# Changing a minibinder against an Rrf2 family regulator

Our target is an Rrf2 family transcriptional regulator from Actinomycetota, or possibly one domain of it.

Here is the target's sequence: MRMSAKAEYAVRAMIQLATVPDGTLVKTDDLAQAQGIPPQFLVDILTNLRTDRLVRSHRGREGGYELARPGKDISIADVLRCIDGPLASVRDIGLGDLPYSGPTAALTDVWRALRASMRSVLEETTLADVATGSLPKHVAQLADDYRKQESQRHGTARTGD

And here is the minibinder we start from: SREEFILDAFEYMLEFVKEKVKEMDPEEKKEFVKKMREEIKEWLKQQGDEYEEERLKLFDSLFQ

This is the structural model for those sequences.
């Protein structure tokens, strides 16, 4: 299950907008430079976000973009839904077309539980949470648990991802 | 992975260019494609992508 690169750039741009005071406009070129993406592609992303009322744009020499509402009121899930559509449909394994029966009937509920867990993290984490580094307690706990497990299984990770 | 991100982003960029050129006349298309090629090339360099030349060849084959 993977977030698209377009959605990742959208989330990065939205978090960057959440780091500035309300009412501060950020120019597209500054956002694009900070994200390391060509401006034309960021304009496309920002247009989608504006259409979904996640950002507002202001024209003119002193124009730019701002969040349409406070970063504490916009979740990561809100941004992902705007770009990639409903979270249940994003990057599934492709087993959703096959009916489950007999011994495999319970897999339907396994997939439901997986999607519910993903939604819980993404719906409850706001742009402001990320911008301040103050994640919801259950999200921080999950991340910490994962980090501990990775250290035990892999030792020291030297090559990054 | 980083490689998967670069590929997915590159595919998004290709689709964006493909959609934009649908309504352009040949001269507009030529100028736009040239501009996008340079921007994508710079982006690929910034990513440190080891398949830069192959990706640019694919771009060229789609948008001559």
């Amino acid at each position: 299950m993977r977030m698209s690169a377009k959605a990742e750039y959208a989330v990065r741009a939205m978090i960057q907008l959440a780091t500035v005071p309300d009412g501060t406009l950020v120019k597209t070129d500054d956002l694009a430079q900070a994200q390391g993406i060509p401006p034309q592609f960021l304009v496309d992303i920002l247009t989608n976000l504006r259409t979904d009322r996640l950002v507002r744009s202001h024209r003119g020499r002193e124009g730019g973009y701002e969040l349409a509402r406070p970063g504490k009121d916009i979740s990561i899930a809100d941004v992902l839904r705007c770009i990639d559509g409903p979270l249940a449909s994003v990057r599934d394994i492709g087993l959703g077309d096959l009916p489950y029966s007999g011994p495999t009937a319970a897999l339907t509920d396994v997939w439901r539980a997986l999607r519910a867990s993903m939604r819980s993290v993404l719906e409850e984490t706001t742009l402001a949470d990320v911008a301040t580094g103050s994640l919801p307690k259950h999200v921080a706990q999950l991340a910490d648990d994962y980090r501990k497990q990775e250290s035990q299984r892999h030792g020291t990770a030297r090559t990054g991802d | 992975s980083r490689e998967e991100f670069i590929l997915d982003a590159f595919e998004y960029m290709l689709e964006f260019v493909k959609e934009k050129v649908k309504e352009m006349d040949p001269e507009e298309k030529k100028e736009f494609v040239k501009k996008m090629r340079e921007e994508i090339k710079e982006w690929l360099k910034q990513q440190g992508d080891e398949y830069e030349e192959e990706r640019l060849k694919l771009f060229d084959s789609l948008f001559q």

Every structure and outcome we will discuss is a computational prediction, and none has been tested by experiment.

## Round 1: E to R at position 19, K to E at position 35

In the presence of these two changes, predicted binding appears enhanced. On the binder's first helix, E19 has no lasting partner, whereas R19 forms a salt bridge with the target's D44, despite sitting near the target's positive K6. On the second helix, K35 only grazes the target's Q40, while E35 hydrogen-bonds to it. Either gain could be responsible, and we carry both forward as the running best.

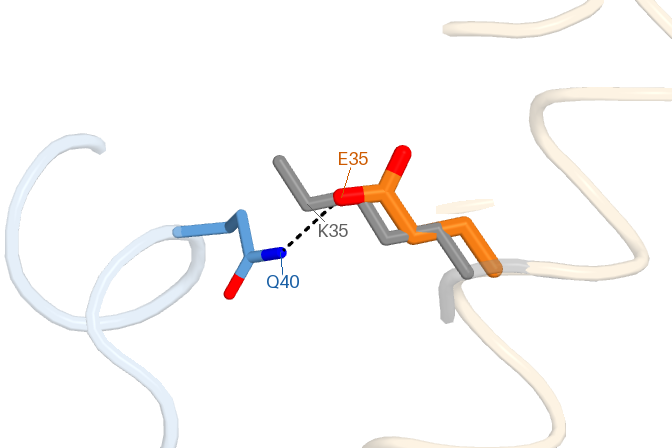
K to E at position 35, with the old side chain in gray, the new one in orange and the target's Q40 in blue. Here and below, any dashes link polar atoms that lie close in one sampled model; the text follows the consensus of the predictions, so the two can differ.

## Round 2: D to W at position 8, F to R at position 16

Binding-wise, this variant is predicted to be severely impaired. In the running best, the binder's D8 hydrogen-bonds to the backbone of the target's A5, and F16 lies against the target's Q40, F41 and D44. The variant cannot be placed reliably. Bulk at a small polar site or charge at a packing site could each explain that, and we keep neither.

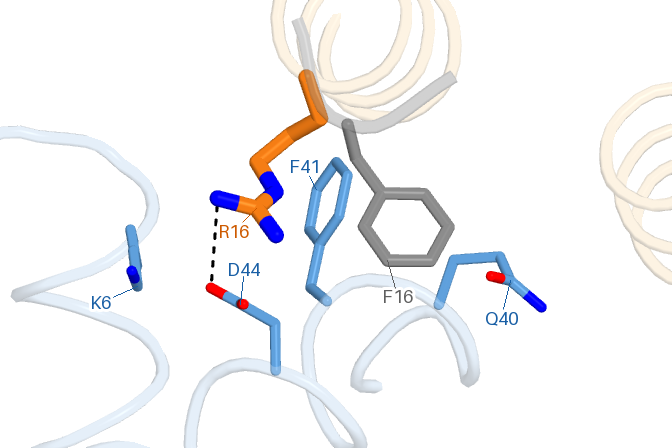
F to R at position 16, with the target's K6, Q40, F41 and D44.

## Round 3: E to D at position 4, E to F at position 39

With this pair, computed binding comes out far weaker than for the running best. Beforehand, the binder's E4 forms a salt bridge with the target's R2, and E39 rests on the target's P38. Afterward, we have no trustworthy pose. The shorter acid may fall short, or the ring may fit poorly. We drop both.

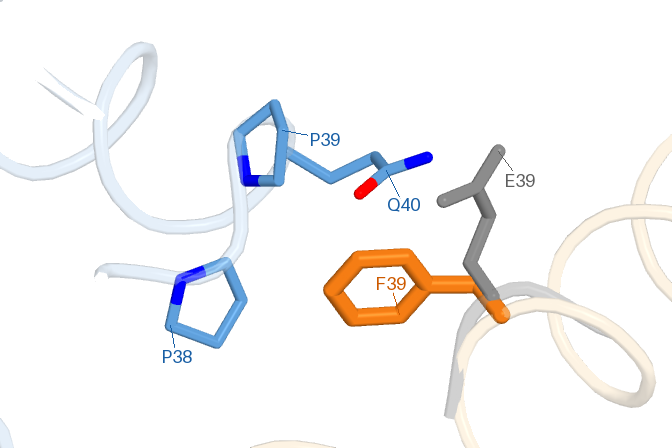
E to F at position 39, beside the target's P38, P39 and Q40.

## Round 4: M to Q at position 36

In the presence of M to Q at position 36, predicted binding appears greatly diminished. The binder trades packing against the target's Q40 for hydrogen bonds to it, from Q36 and E39. But notice the first helix: Y12 loses its bond to the backbone of the target's F41 and its contact with the target's I45, while F16 comes away from F41. Here the new bonds apparently fail to repay those losses, so M36 stays.

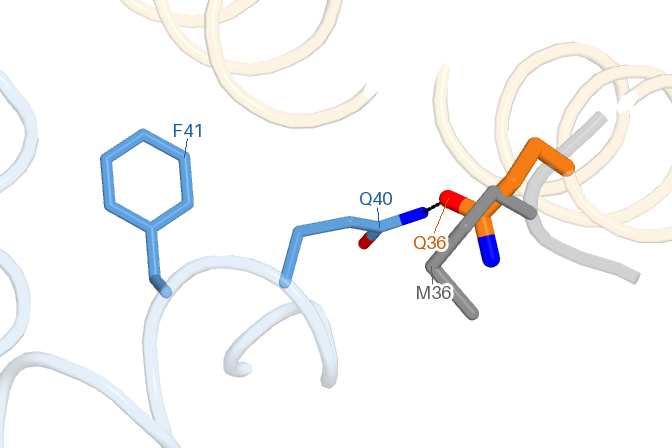
M to Q at position 36, with the target's Q40 and F41.

## Round 5: Q to E at position 46

Binding-wise, the variant with Q to E at position 46 is predicted to be essentially unchanged. On the binder's second helix, Q46 sits against the target's G36, which E46 only brushes. That contact seems to contribute little. We keep Q46.

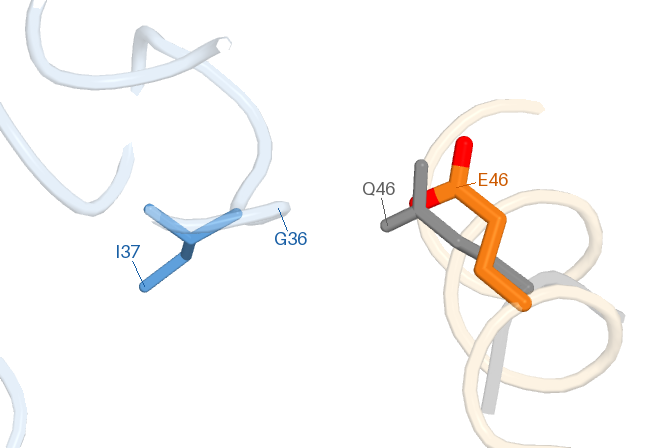
Q to E at position 46, near the target's G36 and I37.

## Round 6: E to G at position 23, E to K at position 35

With these changes, modelled binding comes out weaker than for the running best. The binder's position 23 makes no consistent target contact either way, while restoring K35 gives up the hydrogen bond to the target's Q40. That loss may matter, but glycine can also loosen a helix, so we cannot assign the blame. Neither change stays.

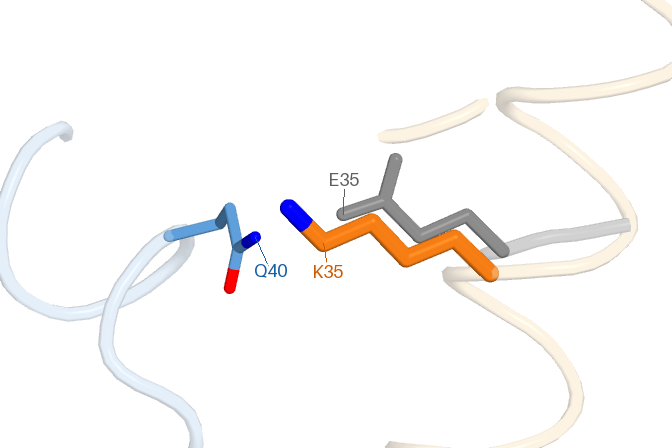
E to K at position 35, beside the target's Q40.

## Round 7: M to R at position 13, F to R at position 16

In the presence of both arginines, predicted binding appears sharply diminished. The binder's M13 and F16 both lean on the target's F41, and their replacements leave no dependable pose. Charged groups are costly to bury, so this aromatic patch probably prefers hydrophobic cover. We discard the pair.

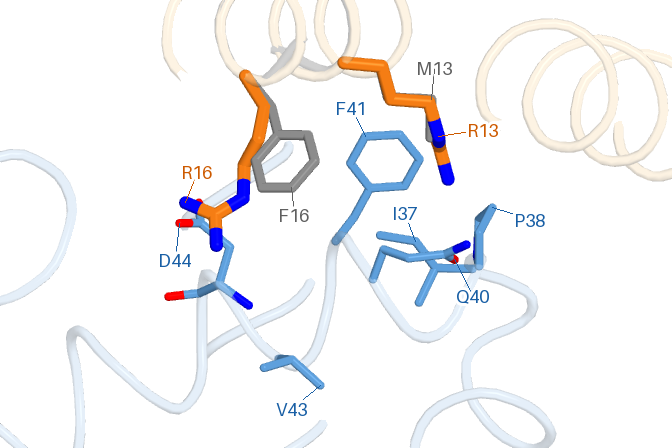
M to R at position 13 and F to R at position 16, laid onto the earlier design's pose near the target's P38, Q40, F41 and D44.

## Round 8: E to Q at position 4, F to E at position 16

Binding-wise, this variant is computed to be badly impaired. The binder's Q4 touches the target's R2 without the salt bridge. E16 still reaches the target's F41, but brings negative charge close to the target's D44.

Other contacts shift too. The binder's D8 leaves the target's A5 for R2, and its Y12 loses the hydrogen bond to D44. Its K20 now pairs with D44, and its V17 meets F41. Repulsion at position 16 plausibly drives this rearrangement, though neither change is isolated. We keep the running best.

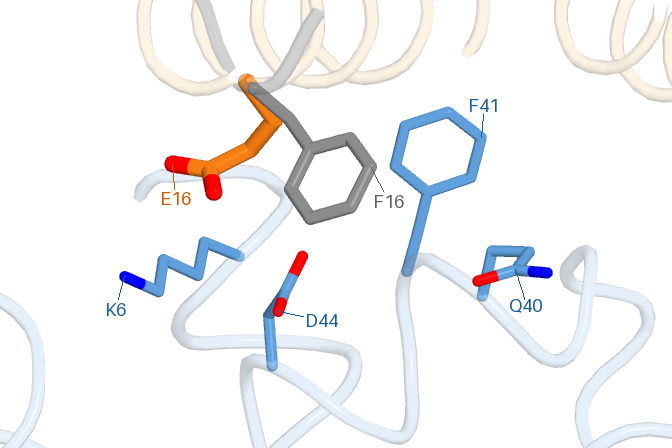
F to E at position 16, with the target's K6, Q40, F41 and D44.

## Round 9: E to N at position 4

With E to N at position 4, predicted binding comes out about equal to the running best. The salt bridge to the target's R2 dwindles to a glancing contact. So that bridge seems dispensable, perhaps because water competes for both charges. E4 stays.

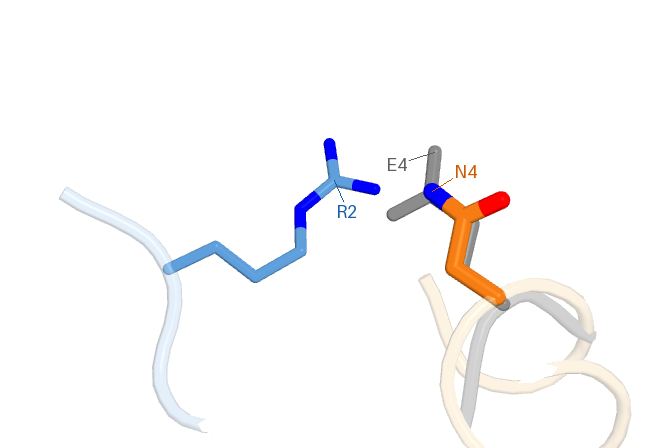
E to N at position 4, beside the target's R2.

## Round 10: K to R at position 29, Q to E at position 46

In the presence of this pair, modelled binding appears unaffected. The binder's position 29 stays positive and has no regular target partner, while E46 again loosens the contact with the target's G36. We adopt neither.

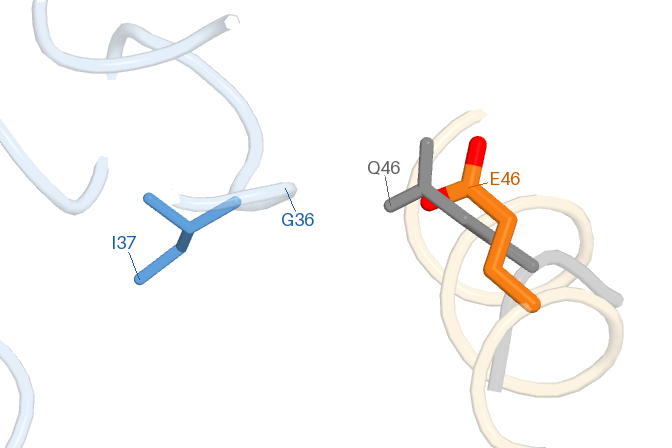
Q to E at position 46, with the target's G36 and I37.

## Round 11: E to S at position 39

Binding-wise, the variant with E to S at position 39 is predicted to be improved. Both side chains rest against the target's P38, so the contacts do not explain the gain. A small, neutral residue may simply be easier to accommodate there. S39 joins the running best.

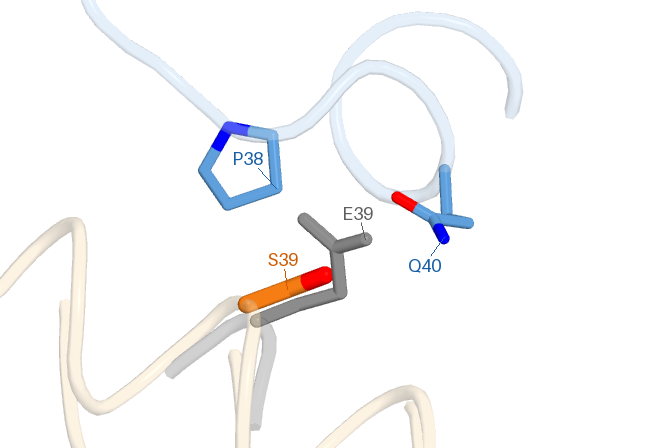
E to S at position 39, near the target's P38 and Q40.

## Round 12: Q to E at position 46

With Q to E at position 46, now alongside S39, computed binding comes out level with the running best. Here either residue only skims the target's G36, suggesting a peripheral position. We retain Q46.

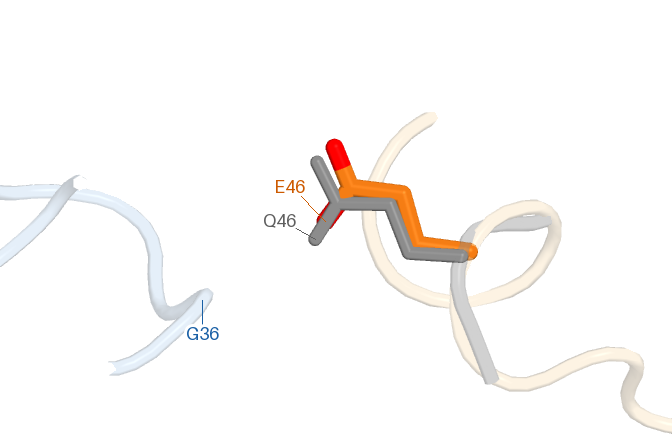
Q to E at position 46, beside the target's G36.

## Round 13: F to E at position 5, A to D at position 9

In the presence of these two acids, predicted binding appears greatly diminished. The binder's F5 nestles against the target's A5, E8 and Y9, while its A9 lightly touches that same A5 and Y9. The variant has no reliable placement. Losing a ring and adding negative charge near the target's E8 are both plausible causes. We drop both changes.

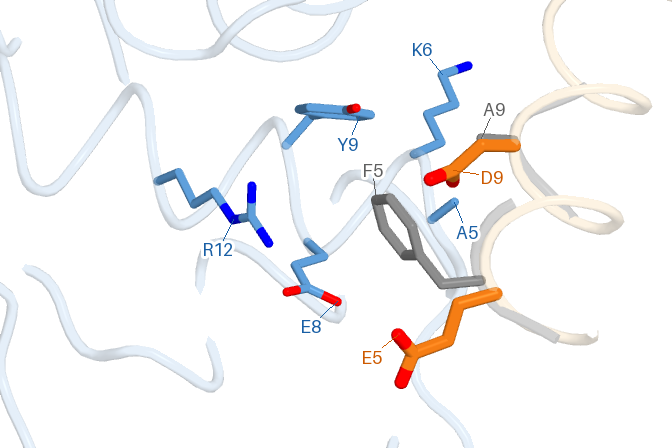
F to E at position 5 and A to D at position 9, laid onto the earlier design's pose near the target's A5, K6, E8 and Y9.

## Round 14: A to F at position 9, M to Q at position 36

Binding-wise, this variant is predicted to be improved. Where the binder's A9 hardly reaches, F9 fits against the target's A5, K6, Y9 and I37. Q36 gives up methionine's contact with the target's F41, but stays against Q40 and hydrogen-bonds to it. Meanwhile, the binder's Y12 loses the target's I45, and R19 is no longer close to the target's K6.

Remember that Q36 alone fares very poorly in round 4. That makes it tempting to credit the new ring, but S39 has also arrived since, and F9 is not tested alone. Both changes enter the running best.

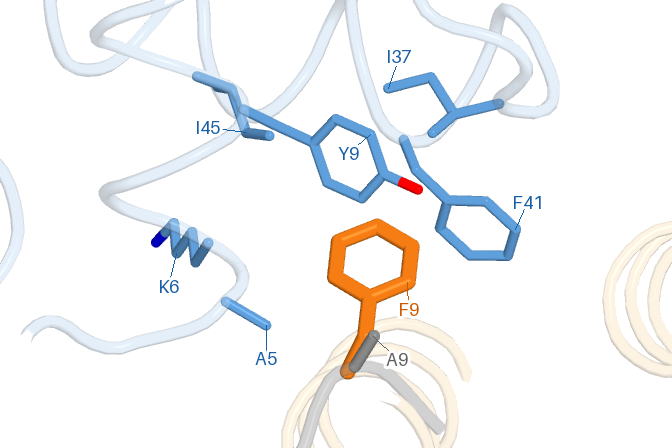
A to F at position 9, among the target's A5, K6, Y9, I37, F41 and I45.

## Round 15: F to E at position 5, F to H at position 9

With this pair, modelled binding comes out far weaker than for the running best. The binder's F5 and F9 together cover the target's A5 and Y9, and without them no convincing pose emerges. Histidine keeps a ring, but it and glutamate together are probably too polar for this patch. Both phenylalanines stay.

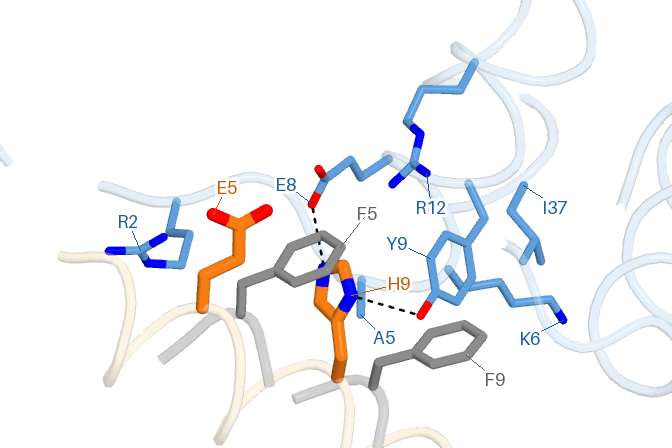
F to E at position 5 and F to H at position 9, with the target's A5, K6, E8, Y9 and I37.

## Round 16: F to V at position 16, S to Y at position 39

In the presence of these changes, predicted binding appears sharply diminished. The binder's V16 keeps the target's F41 and D44 but misses Q40. Y39 spreads across the target's P38 and P39, and the hydrogen bonds to Q40 from binder positions 36 and 39 disappear. The binder's Y12 shifts its packing from the target's F41 toward D44 and I45, while its V17 picks up F41. A loosened hold on Q40 may explain the result. We keep neither change.

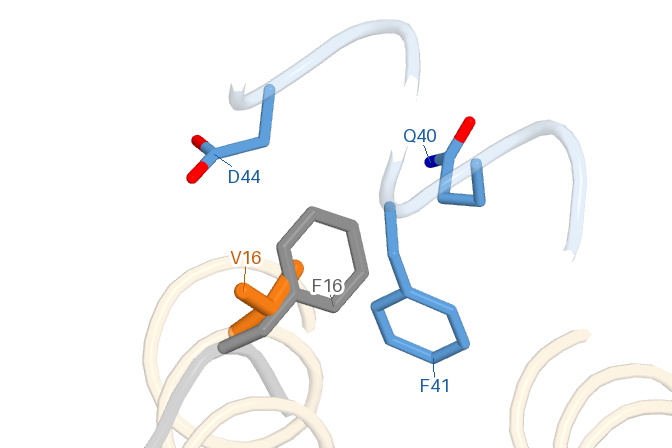
F to V at position 16, with the target's Q40, F41 and D44.

## Round 17: D to N at position 8, Q to R at position 36

Binding-wise, this variant is computed to be severely impaired. Yet the binder's N8 preserves the contacts with the target's A5 and adds S4, and R36 preserves those with the target's Q40. Only the binder's S39 loses its hydrogen bond to Q40, which hardly explains so large a fall. Both changes make the binder more positive, which might be unfavorable near the target's R2 and K6. We discard them.

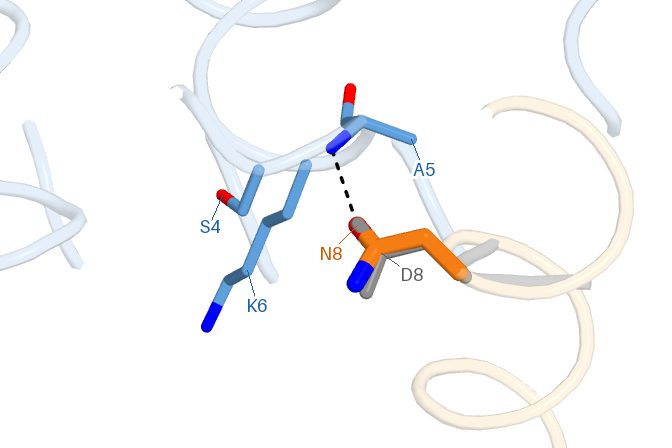
D to N at position 8, near the target's S4, A5 and K6.

## Round 18: F to W at position 5, D to E at position 8

With these larger side chains, predicted binding comes out weaker than for the running best. The binder's W5 keeps phenylalanine's partners and adds a hydrogen bond to the target's E8. The binder's own E8 still bonds to the backbone of the target's A5, but no longer sits snugly against it. Close fit may outweigh an extra bond here. F5 and D8 stay.

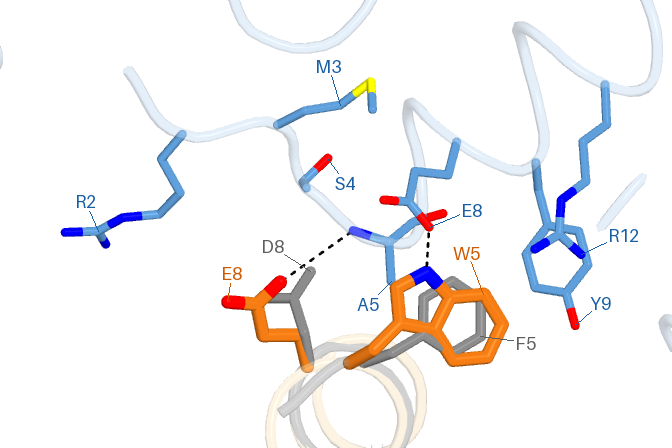
F to W at position 5 and D to E at position 8, with the target's R2, S4, A5, E8 and Y9.

## Round 19: W to V at position 43

In the presence of W to V at position 43, predicted binding appears greatly diminished. The binder's W43 hydrogen-bonds to the target's Y9 and the backbone of G36, while lying against its I37 and P38. The variant cannot be positioned with confidence. Valine has neither the reach nor a side-chain hydrogen-bond donor, and since this change comes alone, it points to W43 as an anchor. We keep it.

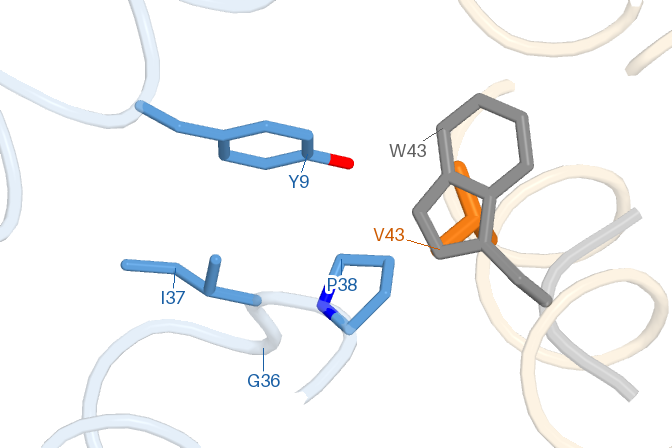
W to V at position 43, among the target's Y9, G36, I37 and P38.

## What this target wants from a binder

Our overall best comes from round 14. It carries F9, R19, E35, Q36 and S39, and is predicted to bind far better than the starting design, with a confidently modelled interface.

Here is its sequence: SREEFILDFFEYMLEFVKRKVKEMDPEEKKEFVKEQRESIKEWLKQQGDEYEEERLKLFDSLFQ

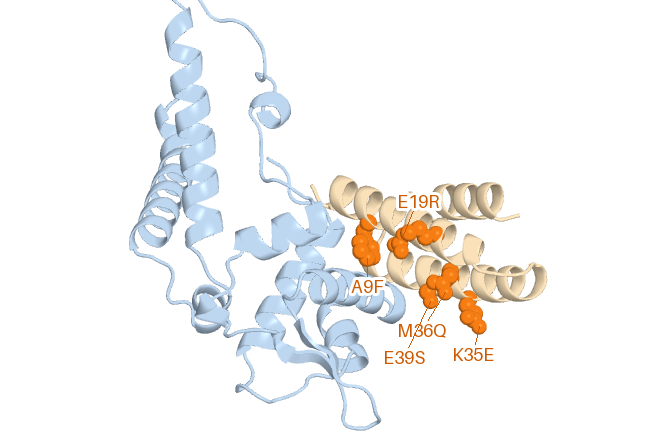
The final complex, with the target in pale blue, the binder in pale orange and side chains that differ from the start as orange spheres.

So what do the predictions favor? On the binder's first helix, they favor hydrophobic cover: F5 and F9 over the target's A5 and Y9, and Y12, M13 and F16 around the target's F41. Polar contacts border these patches, with a short acid at binder position 8 meeting the target's A5 backbone, and the binder's Y12 and R19 meeting the target's D44.

On the second helix, they favor tryptophan at position 43 and a small serine at 39, with the binder's Q36 and S39 hydrogen-bonding to the target's Q40. Q36 succeeds only in company with F9 and S39. The binder's I40 also covers the target's F41, though, like Y12, it is never varied. Position 4 tolerates asparagine, and position 46 glutamate.

The predictions argue against shrinking the binder's W43 to valine. With less certainty, because those changes come in pairs, they also argue against charge at binder positions 5, 9, 13 and 16, replacing D8, and bulky rings at 39. Above all, they favor preserving aromatic packing, since an added hydrogen bond does not reliably make up for a poorer fit.